A proline at the start of a helix marks the middle of the binding site on this target, a helix-turn-helix protein. Its ring offers a small, rigid, nonpolar surface. A loop carrying a glutamate and an arginine leads up to it, and beyond it lies a patch of leucine, isoleucine and methionine side chains.

The target sequence is: MLKTEQQVNVFSDEGDDTLGGRLSSARDAAGISTGSLANQLGVQEETVVAWESDRSEPRPSLLLDLAGIFGVSPIWLMTGAGEGPAEMTDERALEAVKIELSRLQSAYKDMGRLIEATNRQLEKLDYQLKLRNVGKGVAH

The starting design is a 65-residue minibinder: RRRRRRRRRRSGGSSMSFTEIFLAALKMAKSTNASADEIVDMFRDQIDDDDDREELREALRRFLQ

In silico complex, binder last:
């Protein structure tokens, strides 16, 4: 992406010195759109845009998710110190995919638990309705 | 009612934001063998909201895994 050619002292003044700026830089280095990142995190794209504009900050669990997706330290995201984004290597790309797979597996387990809980509620209600119908047939 | 400042573009103040507390907690987790519960307890006076404390605890558990 071309930068505005101008008074470079604004950009040379550590232009990525905010959490939002570092997030935008790391996302750009990873080649991920704001929409794709939002989908990976389970948030709205508007939320990602707000983070990158410094209008809000990701909660701690999302900061950890972001750090893992980008292959960076969460401390770097928050401060600029430590290990930041590097060139996307095959190893970093593989690590990013592993993290995404882990998130999908966790979501799948949560869905399974919800389905089981919902099925138990359904069977309980169905049985209660059958008892009501039996009682209704016995009662006068 | 100002337990948590809503949107501080520039913190400037004397109190730590939740992000700053999380940062300090992560640094402690890297430098010590403290558990997530122990670290959350160390910051108890700086986090008034129970939901924030639980979120910090969960994030620290993930980080230490």
């Amino acid at each position: 992406m071309l930068k505005t050619e101008q008074q470079v002292n604004v950009f040379s003044d550590e232009g990525d010195d905010t959490l939002g700026g570092r997030l935008s830089s790391a996302r750009d280095a990873a080649g991920i759109s704001t929409g794709s990142l939002a989908n990976q995190l389970g948030v709205q794209e508007e939320t990602v845009v707000a983070w990158e504009s410094d209008r809000s900050e990701p909660r701690p669990s999302l900061l950890l998710d972001l750090a893992g997706i980008f292959g960076v330290s969460p401390i770097w995201l928050m401060t600029g110190a430590g290990e930041g984004p590097a060139e996307m290597t095959d190893e970093r790309a593989l690590e990013a995919v592993k993290i995404e797979l882990s998130r999908l597996q966790s979501a799948y387990k949560d869905m399974g638990r919800l389905i089981e809980a919902t099925n138990r509620q359904l069977e309980k209600l169905d049985y209660q309705l059958k008892l009501r119908n039996v009682g209704k047939g016995v009662a006068h | 009612r100002r337990r948590r400042r809503r949107r501080r573009r520039r913190s400037g103040g004397s109190s730590m934001s939740f992000t700053e507390i999380f940062l300090a907690a992560l640094k402690m987790a890297k430098s010590t063998n403290a558990s997530a519960d122990e670290i959350v307890d160390m910051f108890r006076d700086q986090i008034d909201d129970d939901d924030d404390r639980e979120e910090l605890r969960e994030a620290l558990r993930r980080f230490l895994q």

All structures and outcomes here are computed, so each verdict describes the predicted quality of an interface and rests on no experiment. Each trial modifies the running best, initially the starting design, and its substitutions carry forward only where stated.

## Trial 1: R7Y, F22L and R62A

Binder Phe22, in helix 1, lies against target Pro60, Leu63, Leu64 and Met78. Binder Arg62, in helix 3, touches target Leu64, hydrogen-bonds to the Ser61 backbone and forms a salt bridge with Asp65. The binder's loop residue Arg7 has no lasting contact.

The three substitutions bring a large predicted loss, and the binder cannot be placed reliably. Shrinking the aromatic side chain and removing the salt bridge are both plausible causes.

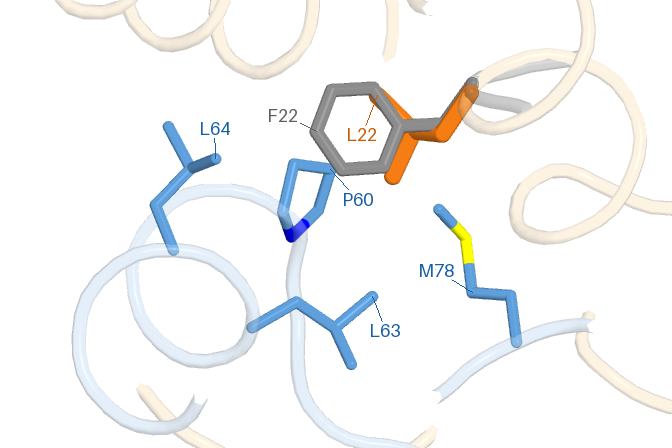
F22L on the earlier pose, with the old side chain gray, the new one orange, and target Pro60, Leu63, Leu64 and Met78 blue. Each close-up shows one of several predicted models, with close polar atoms joined by dashes; the discussion ignores those that don't recur across predictions.

## Trial 2: K30A

Lys30, in binder helix 1, rests against target Ile75. With alanine there, the design is inferior by the score and its placement becomes uncertain. The methylene groups of lysine may cover the isoleucine in a way that a single methyl cannot.

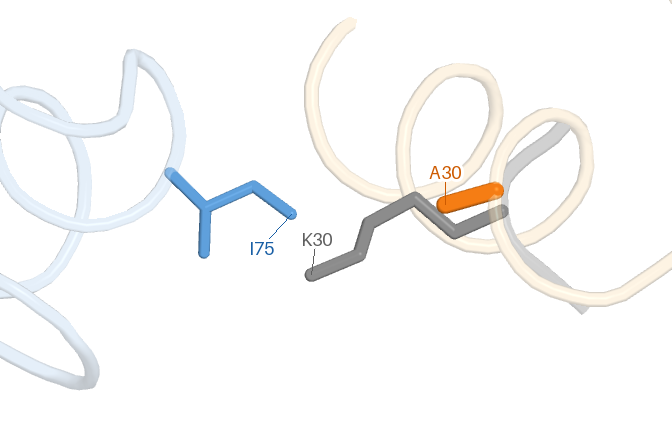
K30A on the earlier pose, beside target Ile75.

## Trial 3: R7H and L26K

Histidine replaces the binder's unengaged Arg7, and lysine replaces its Leu26, which meets target Pro74 and Ile75 from helix 1. Predicted affinity decreases sharply, and no dependable arrangement emerges. The likelier cause is the new charge at position 26, which would have to shed water beside two nonpolar residues.

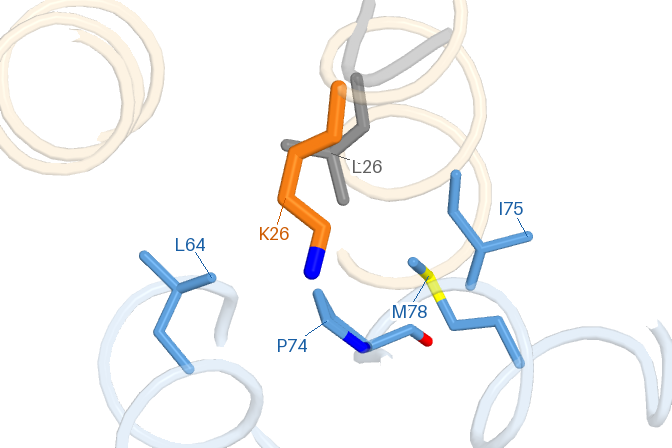
L26K on the earlier pose, with target Leu64, Pro74, Ile75 and Met78.

## Trial 4: D52G

Asp52, in binder helix 3, forms a salt bridge with target Arg59. When it becomes glycine, the modelled interaction gets weaker. Gly52 makes no persistent contact, which suggests that the charge pair is useful, although glycine may also loosen the helix.

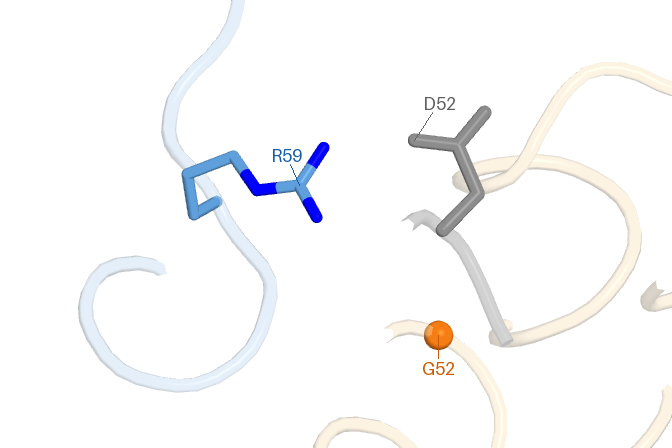
D52G beside target Arg59.

## Trial 5: T19H, K30V and E55T

Thr19, in binder helix 1, hydrogen-bonds to target Glu57 and touches both it and Met78. Binder Lys30 meets target Ile75, while Glu55, in binder helix 3, lies against target Arg59 and Pro60 and pairs with the arginine's charge.

The variant is far inferior by the score, with no trustworthy pose. A bulky polar ring at 19, shorter reach at 30 and a missing charge at 55 could each contribute.

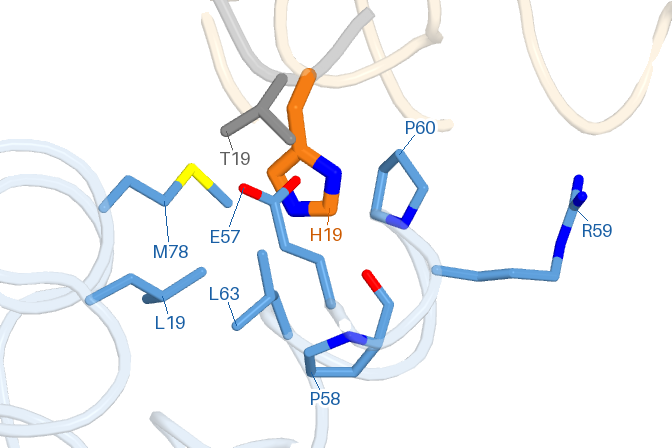
T19H among target residues including Glu57, Pro60, Leu63 and Met78.

## Trial 6: L23K

Leu23, in binder helix 1, sits against target Ile75, Met78 and Thr79. Substituting lysine gives a predicted loss and leaves the complex poorly defined. This mostly nonpolar patch probably offers too little to compensate for burying an ammonium group.

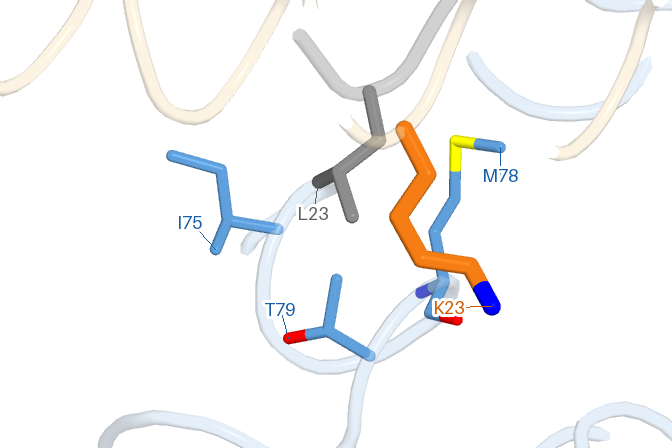
L23K with target Ile75, Met78 and Thr79.

## Trial 7: R9Q, T19S and D52T

The binder's loop residue Arg9 has no regular partner, its Thr19 contacts target Glu57 and Met78, and its Asp52 pairs with target Arg59. With all three replaced, predicted affinity decreases.

Binder Ser19 still touches target Glu57, with a backbone hydrogen bond, but loses Met78. Binder Thr52 only grazes target Arg59. Either the lost methyl or the lost salt bridge could explain the result.

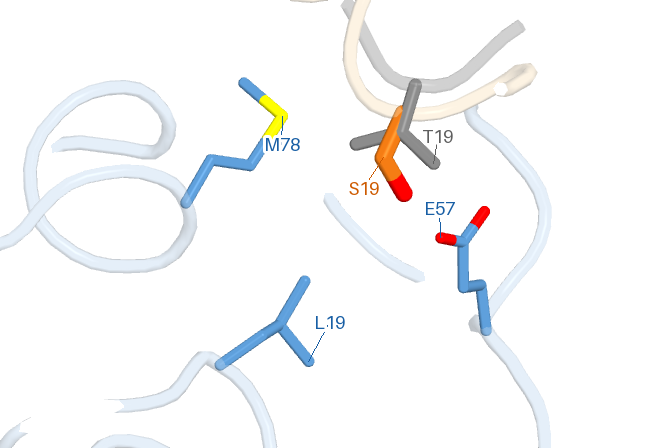
T19S with the target's Leu19, Glu57 and Met78.

## Trial 8: R9Y, R62I and F63Y

Alongside the unengaged Arg9, two neighbours in binder helix 3 change: Arg62, which contacts target Ser61, Leu64 and Asp65, and Phe63, which touches target Pro74. The modelled interaction gets much weaker, and its geometry is unresolved. Isoleucine cannot reproduce arginine's polar bonds, and the hydroxyl at 63 may suit its surroundings poorly, but these effects cannot be separated.

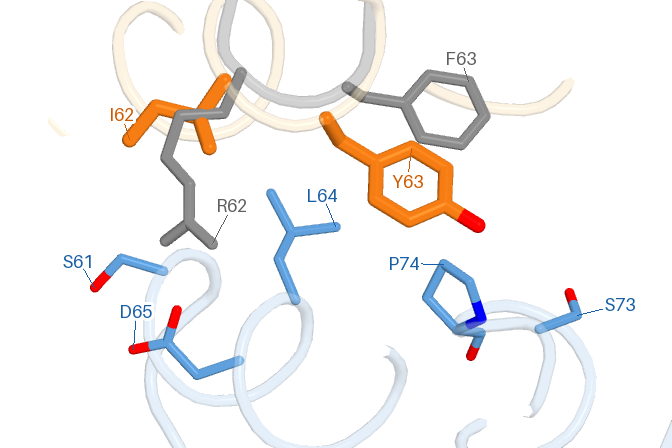
R62I and F63Y on the earlier pose, with target Ser61, Leu64, Asp65, Ser73 and Pro74.

## Trial 9: T19L

Binder Thr19, which touches target Met78 and hydrogen-bonds to Glu57, becomes leucine. The result is a predicted gain, and T19L enters the running best.

The leucine still touches target Glu57 and Met78, and also reaches Pro58, Pro60 and Leu63, apparently filling a nonpolar recess. Binder Ser17 now hydrogen-bonds to target Glu57, and binder Glu55 to the target's Ser61 backbone. In exchange, binder Leu23 loses target Ile75, and binder Leu26 loses its packing against Pro74 and Ile75. Better filling near the central proline seems to outweigh these losses.

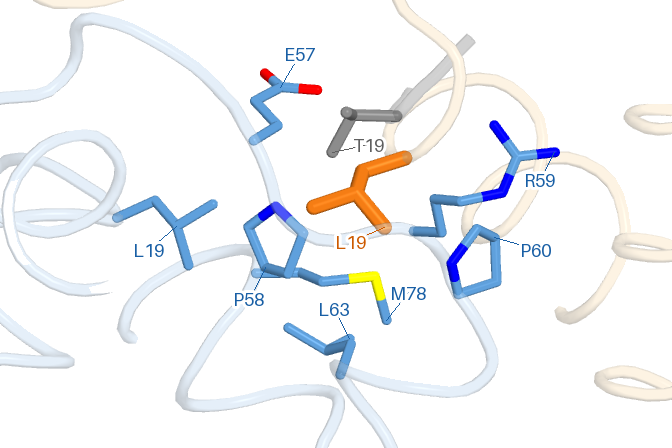
T19L among target residues including Glu57, Pro58, Pro60, Leu63 and Met78.

## Trial 10: R4N

Arg4 lies in the binder's N-terminal loop, without a stable target contact. Asparagine leaves predicted affinity essentially unchanged and is not kept. It finds no partner either, which probably explains the indifference.

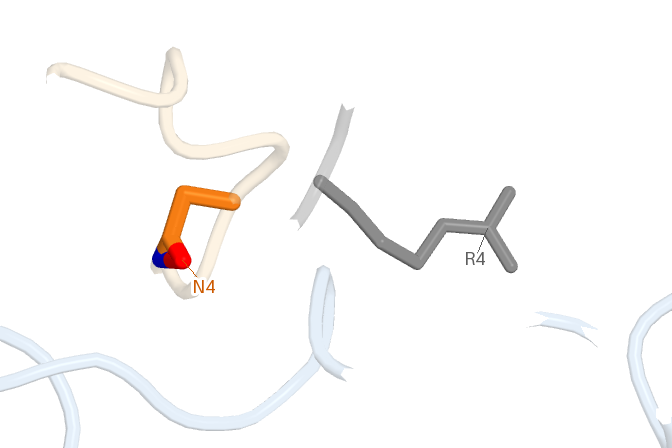
R4N, with the old binder laid onto the new pose and no target residue close enough to draw.

## Trial 11: L19V and E55Y

Binder Leu19 contacts target Glu57, Pro58, Pro60, Leu63 and Met78. Binder Glu55 pairs with target Arg59 and hydrogen-bonds to the backbone and side chain of Ser61. Replacing both produces a large predicted loss, with no convincing pose. Valine may be too short for the recess, while tyrosine puts an uncharged ring where a carboxylate had several partners.

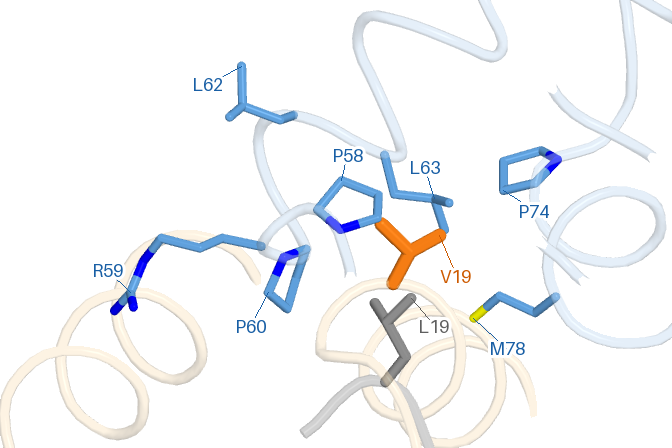
L19V on the earlier pose, with target residues including Pro58, Pro60, Leu63 and Met78.

## Trial 12: R8N and E55D

The binder's loop residue Arg8, free of lasting contacts, becomes asparagine, and its Glu55, the partner of target Arg59 and Ser61, is shortened by one methylene. This design is superior by the score, and both substitutions carry forward.

Binder Asp55 keeps the salt bridge and both hydrogen bonds, and now also fits against target Ser61. Binder Asn8 remains unengaged. The shorter acid may hold the same partners with less flexibility, though its effect is not isolated.

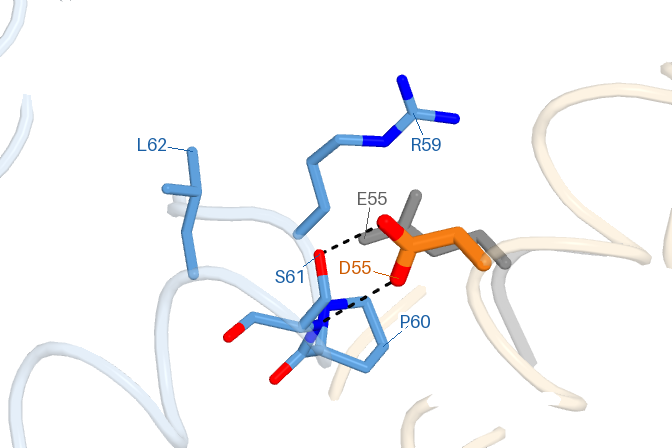
E55D with target Arg59, Pro60, Ser61 and Leu62.

## Trial 13: R2N and S17R

Two binder loop residues change: Arg2, which has no steady partner, and Ser17, which hydrogen-bonds to target Glu57. Predicted affinity decreases greatly, and the binder's position becomes uncertain. Although arginine complements the glutamate's charge, it may be too large for a spot where a small hydroxyl fits.

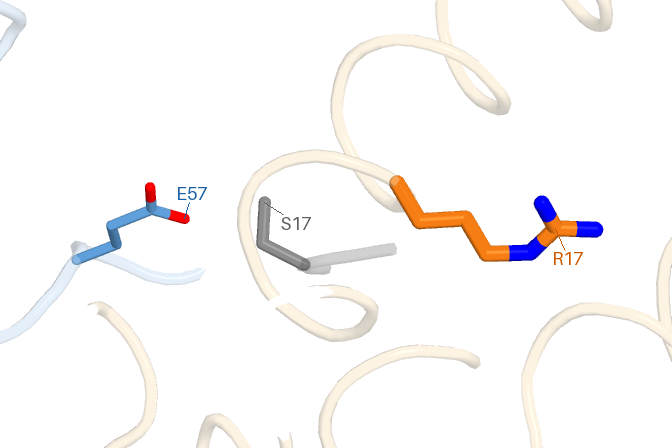
S17R on the earlier pose, beside target Glu57.

## Trial 14: R6A

Arg6, another binder loop residue, makes no sustained contact. The alanine variant is level with the running best by the score and is not adopted. Ala6 is equally detached, so this side chain appears to matter little.

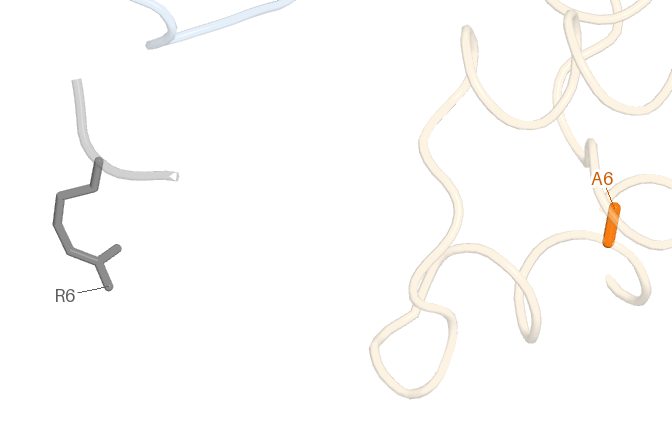
R6A, with the old binder laid onto the new pose and no target residue within drawing range.

## Trial 15: R6A, L23Y and F63M

The substitution of unengaged Arg6 returns with two others. At this stage binder Leu23 touches target Met78 and Thr79, and binder Phe63 touches target Pro74 and Ile75. The modelled interaction gets stronger, and all three substitutions join the running best.

Binder Tyr23 spans target Ile75, Met78 and Thr79, while binder Met63 keeps target Pro74 and trades Ile75 for Leu64. A broad ring and a flexible chain may cover this surface better together. R6A adds no contact and is neutral alone, so the gain probably comes from one or both helix changes.

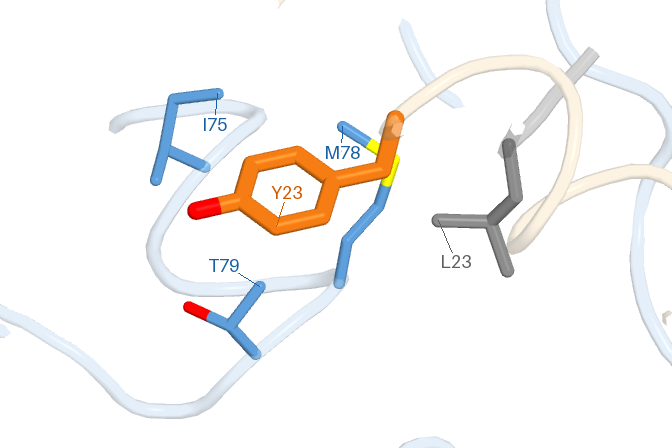
L23Y, with the old binder laid onto the new pose, beside target Ile75, Met78 and Thr79.

## Trial 16: R7Y, L19M and F22R

Binder Leu19 now contacts target Glu57, Pro60 and Leu63, binder Phe22 contacts target Pro60, Leu64 and Met78, and binder Arg7 remains free. Their replacement is far inferior by the score and yields no reliable complex. A charged arginine in the nonpolar centre is the most obvious suspect, though methionine at 19 may also fit poorly.

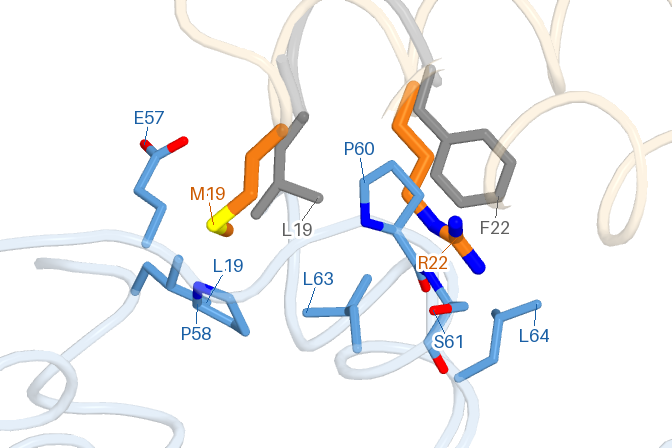
L19M and F22R on the earlier pose, with target residues including Glu57, Pro60, Leu63 and Leu64.

## Trial 17: R4P

Proline replaces binder Arg4, which still has no regular target partner. There is no appreciable predicted gain or loss, and the running best stands. The pose shifts, but binder Pro4 stays unengaged, so its contacts do not explain the movement.

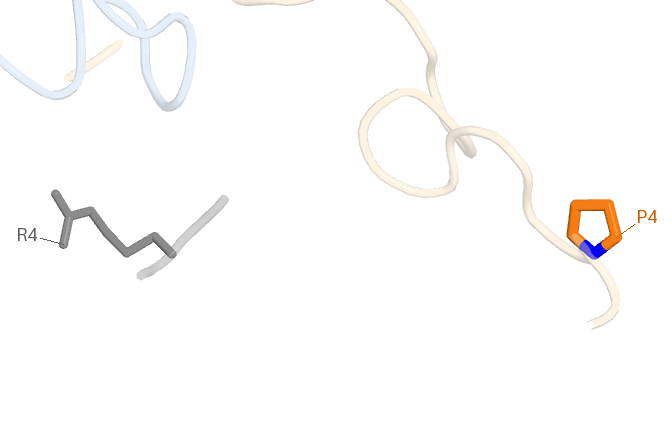
R4P, with the old binder laid onto the new pose and no target residue near enough to show.

## Trial 18: K27M and D48P

Binder Lys27, in helix 1, touches target Ile75 in the starting design but no longer does so consistently. The binder's loop residue Asp48 also lacks a partner. The modelled interaction stays about as strong, and neither substitution is kept. Binder Met27 merely brushes target Ile75, and binder Leu19 regains target Pro58, changes apparently too small to matter.

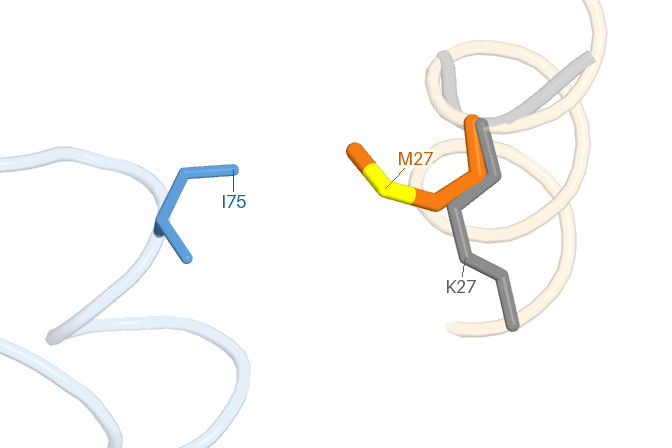
K27M beside target Ile75.

## Trial 19: F22W, L26I and E58N

Binder Phe22 lies against target Pro60, Leu64 and Met78, binder Leu26 just grazes target Ile75, and Glu58, in binder helix 3, has no lasting contact. A large predicted loss follows, with no well-defined pose. Tryptophan may overfill the centre, although isoleucine and asparagine also favor helices less than the residues they replace.

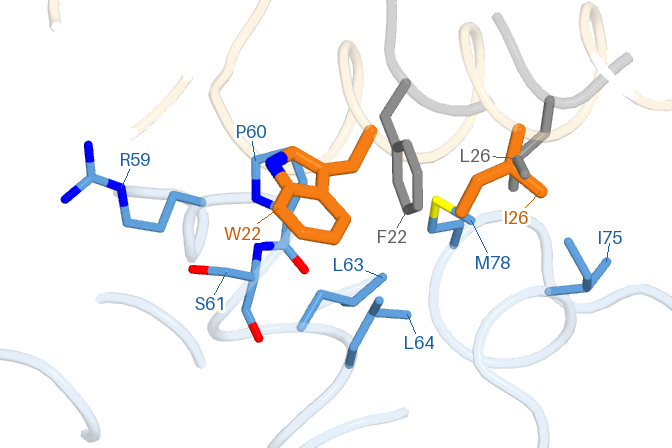
F22W and L26I on the earlier pose, with target residues including Pro60, Leu64, Ile75 and Met78.

## The resulting design

The overall best is the design from trial 15, which carries R6A, R8N, T19L, L23Y, E55D and F63M. It is far superior to the start by the score, and its interface is predicted with confidence.

Its sequence is: RRRRRARNRRSGGSSMSFLEIFYAALKMAKSTNASADEIVDMFRDQIDDDDDREDLREALRRMLQ

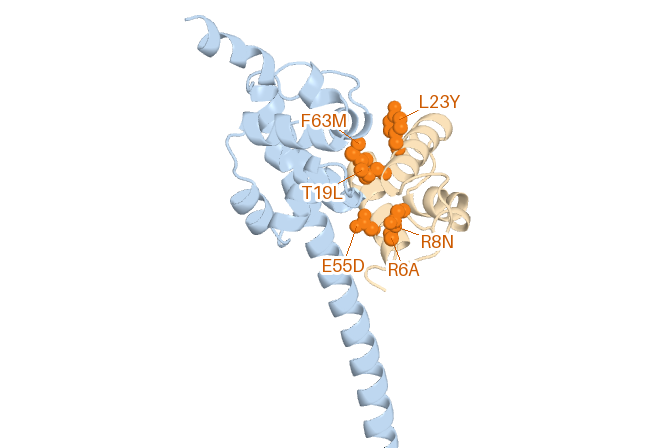
The final complex, with the target pale blue, the binder pale orange and the side chains that differ from the start as orange spheres.

The predictions favor a nonpolar centre built around target Pro60, which binder Phe18, Leu19, Phe22 and Ala59 surround. Leucine at binder position 19 has the clearest support, being the only gain isolated by a single substitution. Beside this centre, the favored binder pairing is tyrosine at 23, over target Ile75, Met78 and Thr79, with methionine at 63, against target Leu64 and Pro74.

At the rim, the predictions favor polar partners of suitable length. The binder's small Ser17 meets target Glu57, its Asp52 and Asp55 pair with target Arg59, and its Arg62 pairs with target Asp65. Binder Asp55 and Arg62 also hydrogen-bond to target Ser61. The binder's N-terminal arginine stretch appears to contribute little.

The changes to avoid in the binder, by these predictions, are positive charges facing the nonpolar patch at 22, 23 or 26, and removal of the rim's salt bridges. Trimming Lys30 is also unfavorable, at least in the starting design. Bulk at 17 and side chains smaller or larger than phenylalanine at 22 look unpromising, although that evidence comes only from combined substitutions.